A binder for this site on the gliding motility protein GldC has to cover exposed aromatic and aliphatic side chains while also accommodating the lysines, arginine and acidic groups around them. Burying oily surface pays, but taking water away from a charge without giving it a partner is costly.

Target sequence: MKKQLKKAKINIEIELNENNIAENISWLASDSGQDYIDSKSMILSMWDGEKKEALSIDIWTKDMTVQEMKFFTFQILLKMNEVIKKSTGDEKLVSEMRKFIKKLGIMMDVLKK

Starting design, a 69-residue minibinder: GSDDDDPANLKHPRTALRDMVRFAKDEGYSVDDLVEMYADFFEKSGGDPEENAKRLAEVEKELRALWNQ

Predicted starting complex, target first:
Amino acid sequence: MKKQLKKAKINIEIELNENNIAENISWLASDSGQDYIDSKSMILSMWDGEKKEALSIDIWTKDMTVQEMKFFTFQILLKMNEVIKKSTGDEKLVSEMRKFIKKLGIMMDVLKK
Amino acid sequence: GSDDDDPANLKHPRTALRDMVRFAKDEGYSVDDLVEMYADFFEKSGGDPEENAKRLAEVEKELRALWNQ
Repeated sequence: MKKQLKKAKINIEIELNENNIAENISWLASDSGQDYIDSKSMILSMWDGEKKEALSIDIWTKDMTVQEMKFFTFQILLKMNEVIKKSTGDEKLVSEMRKFIKKLGIMMDVLKK
Repeated sequence: GSDDDDPANLKHPRTALRDMVRFAKDEGYSVDDLVEMYADFFEKSGGDPEENAKRLAEVEKELRALWNQ
């Protein structure tokens, strides 16, 4: 009486130089039908249900700029707020988060007043 | 709904452009403001000006399309 589960994979390859500094991040989701995608930065965070903590891997390549990191961060914050909206339905929290994200976007010079 | 709205589906990598459009509308920015924000980013980020111009044109086209949905 075994239930068969579908499997999906995300493959991430990191190229390191002699000093263990990331030169490239390449990744592929198994369902995409696409080639590997090169990226300059990755933040991977997993909720460990046993430890009740987020376990994270944060890597960026040596050519990732401060401007790129700020814009990446802004886009991540928007995605996180969307996840909170869909998973919780807490519209007041979502609204307050959006206001805070706008303030941060202006501080990071991603948004104009 | 689109595939982006279904929490149960495993999805292809999702672009941030839809999130950016939604945010801009909610916070009172125009689509022209949003395009300018991307133009400013490409200018600051460095790289090949010709490749950046091509990518910016693609981003603008997609942003305007998403804006009108």

The target's hydrophobic patch included Phe71, Phe74, Leu78 and Leu111, bordered by Lys79, Glu82, Arg98 and Lys102. The binder faced it mainly with its first two helices. All structures and binding effects here were computed, and only experiments could confirm them.

## Variant 1: F41N

Phe41, in the binder's second helix, lay against the target's Gln67, Glu68 and Phe71. With asparagine there, predicted affinity rose, and this became the best design so far. Asn41 still touched Phe71, reached Val110, and hydrogen-bonded to Gln67 and the Val110 backbone. A small amide probably suits this partly polar edge because it satisfies groups that a phenyl ring can only cover.

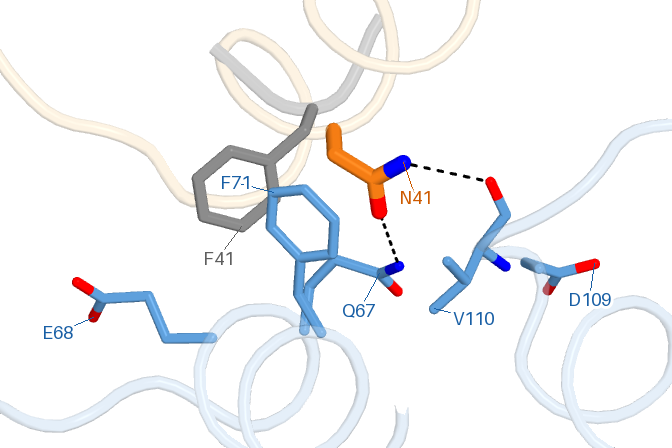
F41N near target Gln67, Glu68, Phe71 and Val110, with the old side chain gray, the new one orange and target residues blue. Throughout, dashed lines are the polar contacts of just the one model drawn; the text goes by what most predictions agree on, which may be fewer bonds.

## Variant 2: D26A and R55L

Binder Asp26 formed a salt bridge with target Arg98, while Arg55, in the third helix, had no lasting target contact. Predicted affinity rose again, and both edits were kept. Ala26 still rested against Arg98, and Leu55 stayed off the interface. Alanine favors a helix more than aspartate does, which may have offset the lost bridge, but neither edit was tested alone.

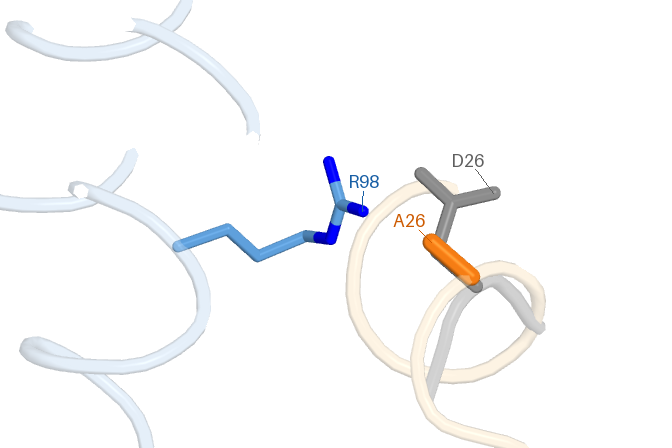
D26A beside target Arg98.

## Variant 3: M20L and N41F

Met20, in the binder's first helix, spanned target Phe71, Phe74, Gln75 and Leu78; Asn41 held its hydrogen bonds to Gln67 and Val110. The pair lowered predicted affinity and was dropped. Leu20 reached only Phe74 and Leu78, and Phe41 returned to its original contacts without those bonds. This agreed with variant 1, though leucine's shorter reach may also have mattered.

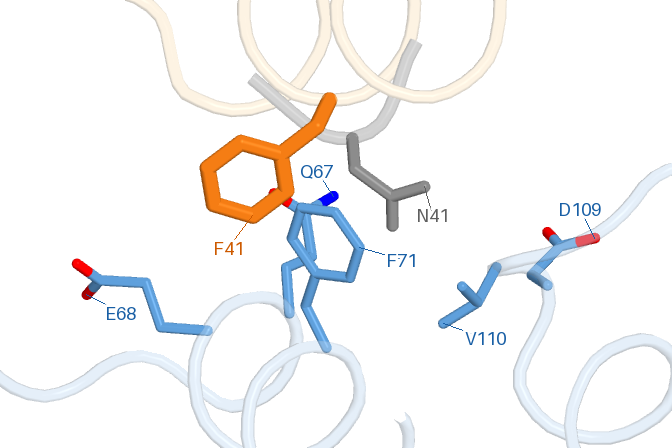
N41F among target Gln67, Glu68, Phe71 and Val110.

## Variant 4: P13R, D40N and S45H

The binder's loop residue Pro13 sat against target Trp27, and in the second helix Asp40 touched Lys112 and Ser45 touched Glu68. Predicted affinity fell sharply, so the edits were discarded. Arg13 found no stable partner, Asn40 only grazed Lys112, and His45 lay against Gln67, Glu68 and Phe71. Losing proline's rigid ring against tryptophan is a plausible cause, as is removing a negative charge near lysine.

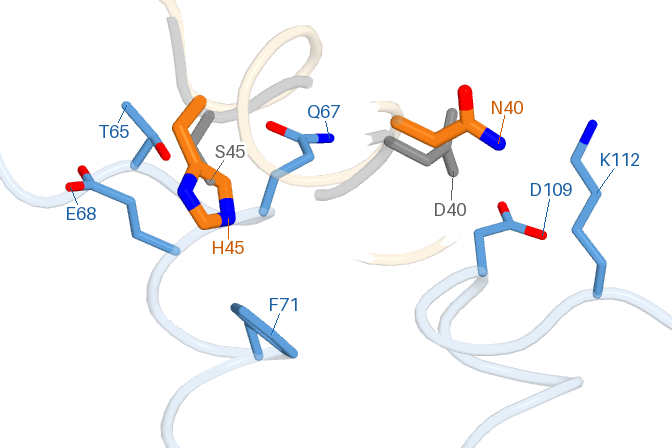
S45H and D40N near target Gln67, Glu68, Phe71 and Lys112.

## Variant 5: G1S

Gly1, at the binder's N-terminus, made no persistent contact with the target. Serine left predicted affinity essentially unchanged and was not adopted. It also stayed clear of the target, and a lost backbone hydrogen bond from binder Asp4 to target Lys86 seemed to matter little.

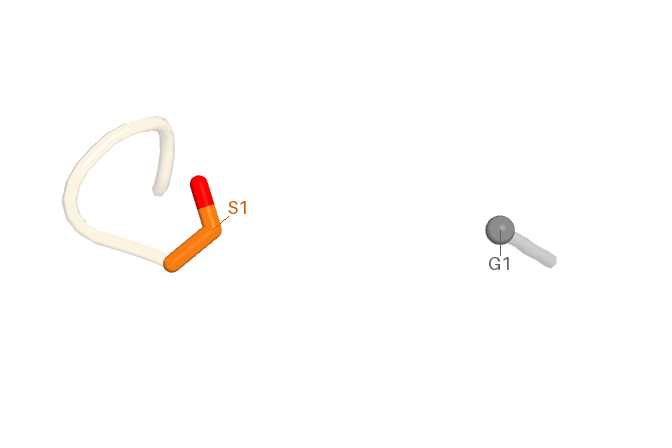
G1S, with the old binder laid onto the new pose and no target residue close enough to draw.

## Variant 6: H12N, L17P and S45G

Binder His12, in a loop, and Leu17, in the first helix, had no regular target partners; Ser45 touched target Glu68. Together these edits raised predicted affinity, giving a new best design so far.

Asn12 and Pro17 made no steady contacts either, but the Gly45 backbone hydrogen-bonded to target Thr65. Binder Thr15 gained a hydrogen bond to target Lys79, and binder Arg14 no longer sat near the like charges of Lys79 and Lys86. Glycine may have allowed a closer approach while the other edits reshaped the start of the first helix, though their shares cannot be separated.

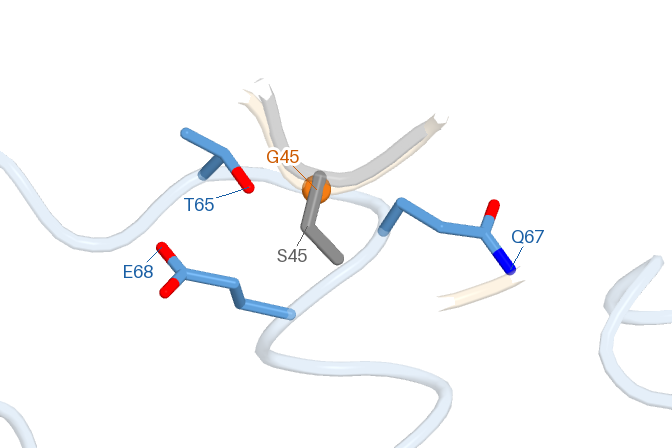
S45G near target Thr65, Gln67 and Glu68.

## Variant 7: T15Y, F23L and N41L

Binder Thr15 hydrogen-bonded to target Lys79, and Asn41 to Gln67 and Val110. Phe23, in the first helix, nestled among target Phe74, Leu78, Arg98, Lys102 and Leu111. Predicted affinity fell steeply, and the variant was rejected. No reliable binding arrangement emerged, so any explanation is tentative: leucine fills less space than phenylalanine and cannot supply asparagine's side-chain hydrogen bonds.

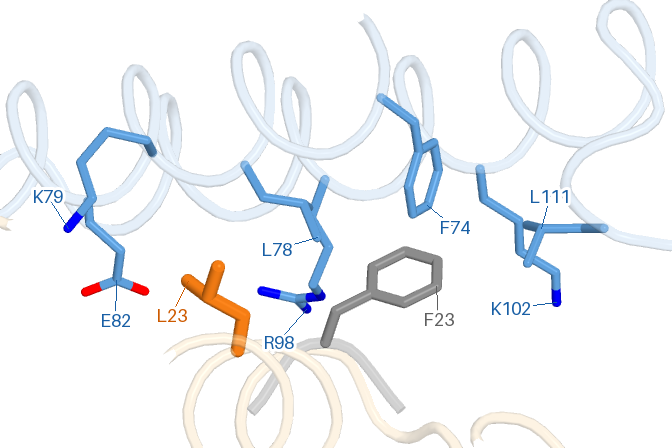
F23L among target Phe74, Leu78, Arg98, Lys102 and Leu111, with the variant laid onto the earlier design's pose.

## Variant 8: F23L and E27P

Binder Phe23 occupied that same pocket, and Glu27, one helical turn later, formed salt bridges with target Arg98 and Lys102. A large fall in predicted affinity ruled this pair out. Again the binder could not be placed with confidence. F23L was shared with variant 7, but proline both removes the charge and tends to disrupt a helix, so either edit could be responsible.

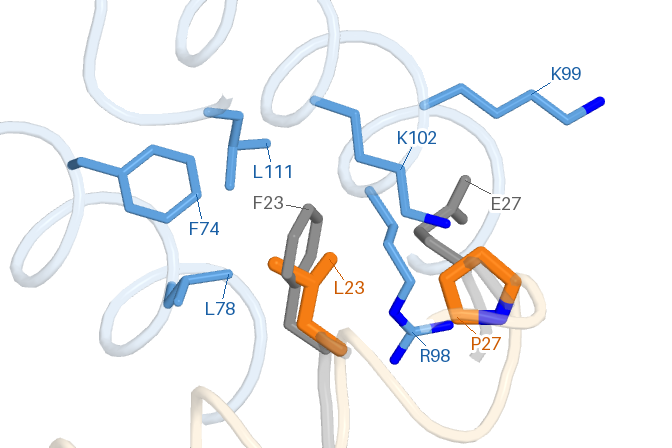
F23L and E27P near target Phe74, Leu78, Arg98 and Lys102.

## Variant 9: F23Y and E27L

These edits replaced the binder's phenyl ring beside target Phe74 and Leu111, and its carboxylate beside Arg98 and Lys102. Predicted affinity fell, and neither was retained. Tyr23 kept Phe74 and Leu78, reached Ile101 and hydrogen-bonded to the backbones of Arg98 and Lys102, but lost Leu111. Leu27 merely touched Lys102. Keeping an aromatic ring may have preserved the binding mode, while the new bonds apparently did not make up for the lost contacts and salt bridges.

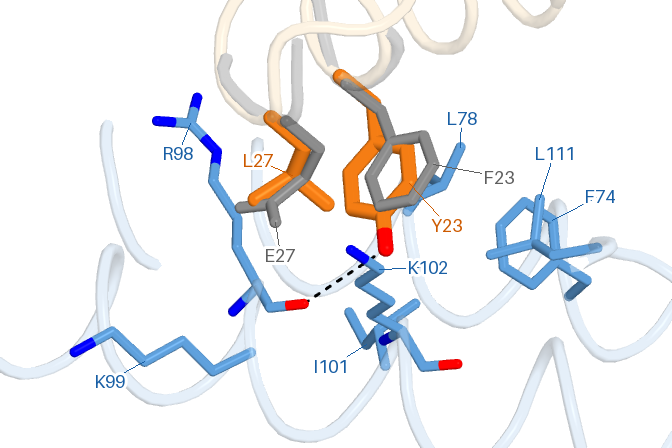
F23Y and E27L near target Phe74, Arg98, Ile101 and Lys102.

## Variant 10: E27Q

Binder Glu27 both lay along target Arg98 and Lys102 and paired with their charges. Its neutral counterpart, glutamine, lowered predicted affinity and was set aside. Gln27 touched the same residues without forming salt bridges. Since the shape hardly changed, this is good evidence that the negative charge itself contributed.

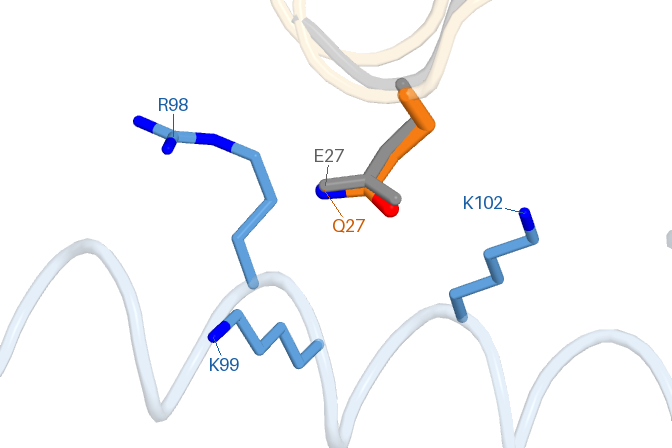
E27Q beside target Arg98, Lys99 and Lys102.

## Variant 11: N41D and F42H

Binder Asn41 bridged target Gln67 and the Val110 backbone, while its neighbor Phe42 leaned on Phe71. Predicted affinity dropped substantially, and the best design so far stood. Asp41 kept only its Phe71 contact, His42 had no steady partner, and binder Gly45 lost its bond to Thr65. Aspartate lacks the amide's hydrogen-bond donor and brings charge near target Asp109, although the more polar ring at position 42 may share the blame.

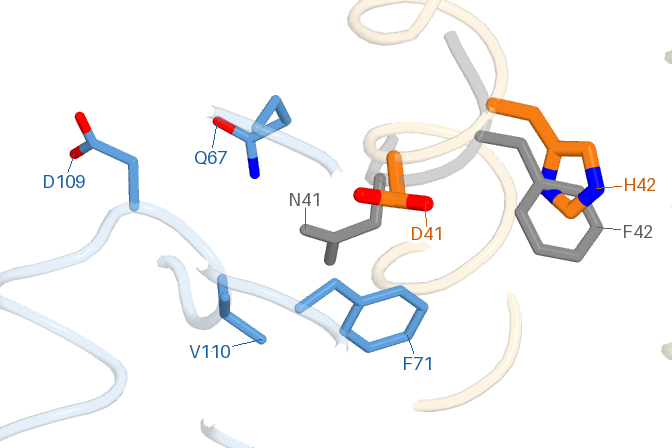
N41D and F42H near target Gln67, Phe71, Asp109 and Val110.

## Variant 12: F23K, E27S and K44E

Binder Phe23 filled its pocket and Glu27 paired with the basic rim. Lys44, in the second helix, touched target Gln67 and hydrogen-bonded to the Asp109 backbone. The result was a large fall in predicted affinity, and nothing was carried forward. With no trustworthy model of the complex, the chemistry is only suggestive: these edits would put positive charge near target Arg98 and Lys102, remove their acidic partner, and place negative charge near Asp109.

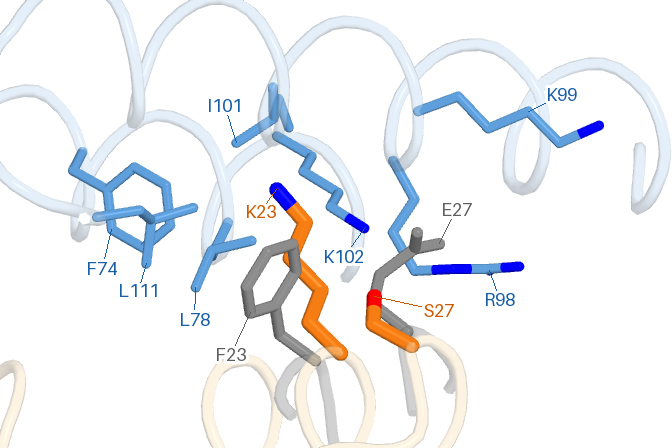
F23K and E27S near target Phe74, Leu78, Arg98 and Lys102, with the variant laid onto the earlier design's pose.

## Variant 13: M20Q and A26S

Binder Met20 covered target Phe71, Phe74 and Leu78, and Ala26 rested on Arg98. Predicted affinity declined, so both original residues stayed. Ser26 maintained its contact, but Gln20 held only Phe74. Glutamine is about as long as methionine, so its polar tip was probably a poorer match for this oily surface; serine's weaker helix preference could have added to the cost.

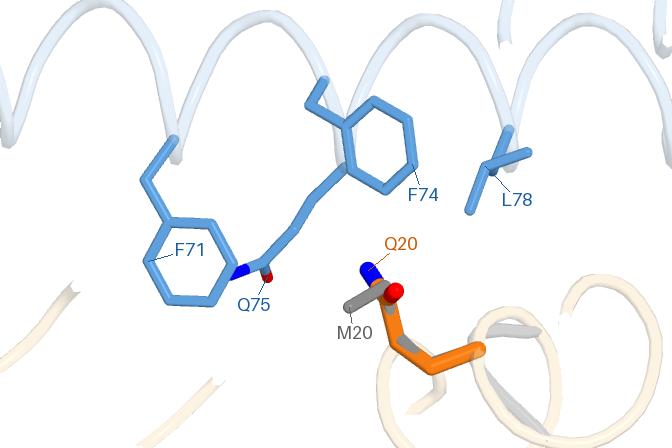
M20Q beside target Phe71, Phe74, Gln75 and Leu78.

## Variant 14: M37R

Met37, in the binder's second helix, lay against target Val110 and Leu111. This edit alone sent predicted affinity sharply down and was rejected. Arg37 hydrogen-bonded to the Val110 backbone and touched Leu111 and Lys112, but binder Phe42 lost Phe71 and Lys44 lost its bond to Asp109. A bulky positive group among hydrophobic residues and beside a lysine likely unsettled the helix's fit, despite the new bond.

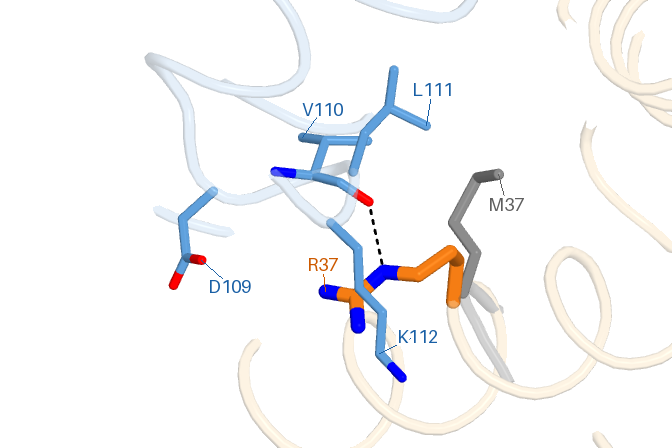
M37R near target Asp109, Val110, Leu111 and Lys112.

## Variant 15: D4A, M20K and K44Q

Binder Asp4 only brushed target Lys86, Met20 covered the hydrophobic patch, and Lys44 contacted Gln67 and the Asp109 backbone. Predicted affinity fell heavily, and the set was abandoned. No dependable complex was obtained. Burying lysine's charge against Phe71, Phe74 and Leu78 is the likeliest problem, though it was not isolated.

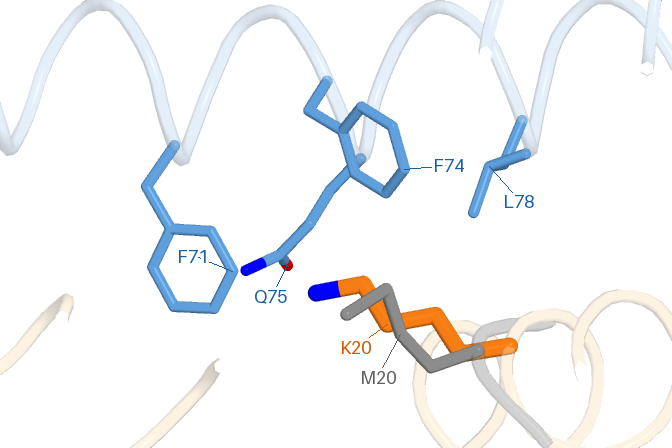
M20K near target Phe71, Phe74 and Leu78, with the variant laid onto the earlier design's pose.

## Variant 16: M20K and F42M

Binder Met20 and Phe42 both touched target Phe71, with Met20 extending to Phe74 and Leu78. Here too predicted affinity fell a long way, and neither edit was kept. The binder shifted, Lys20 left the hydrophobic residues to hydrogen-bond with Gln75, and Met42 made no lasting contact. Lysine apparently sought a polar partner, leaving the patch less well covered, and losing the Phe42 ring may have compounded this.

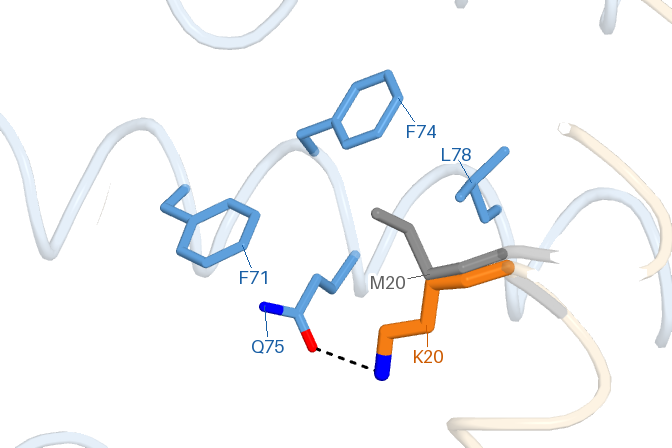
M20K near target Phe71, Phe74, Gln75 and Leu78.

## Variant 17: R22I

Arg22, in the binder's first helix, formed a salt bridge with target Glu82. Predicted affinity held about level with isoleucine, and arginine was retained. Ile22 scarcely reached Glu82, suggesting that this bridge added little, perhaps because water competes well for both charges.

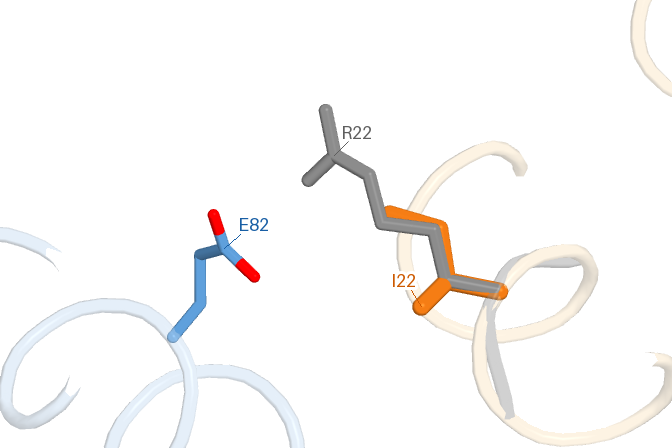
R22I beside target Glu82.

## What the predictions favor

The best design overall was variant 6, carrying H12N, L17P, D26A, F41N, S45G and R55L. Its predicted affinity was far above the starting design's, and its interface was modelled with confidence.

Final sequence: GSDDDDPANLKNPRTAPRDMVRFAKAEGYSVDDLVEMYADNFEKGGGDPEENAKLLAEVEKELRALWNQ

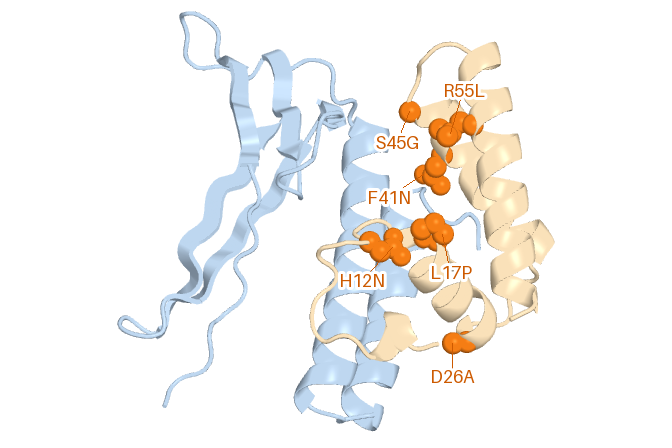
The final complex, with the target pale blue, the binder pale orange and side chains that differ from the start as orange spheres.

The predictions favor a hydrophobic center on the binder: Met20 across target Phe71, Phe74 and Leu78, Phe23 in the neighboring pocket, Met37 against Val110 and Leu111, and Phe42 on Phe71. Only Met37 was tested alone, so the case for the others rests on combined edits.

At the edges, they favor a negative charge at binder position 27 for target Arg98 and Lys102, and a small neutral amide at position 41 for Gln67 and the Val110 backbone. More tentatively, they support small residues at binder positions 26 and 45, and keeping Pro13 against target Trp27. Binder positions 1 and 22 each tolerated the substitution tried.

The edits to avoid, on these predictions, are those that put charge into the hydrophobic center, shrink Phe23, neutralize Glu27 or remove the hydrogen bonds of Asn41.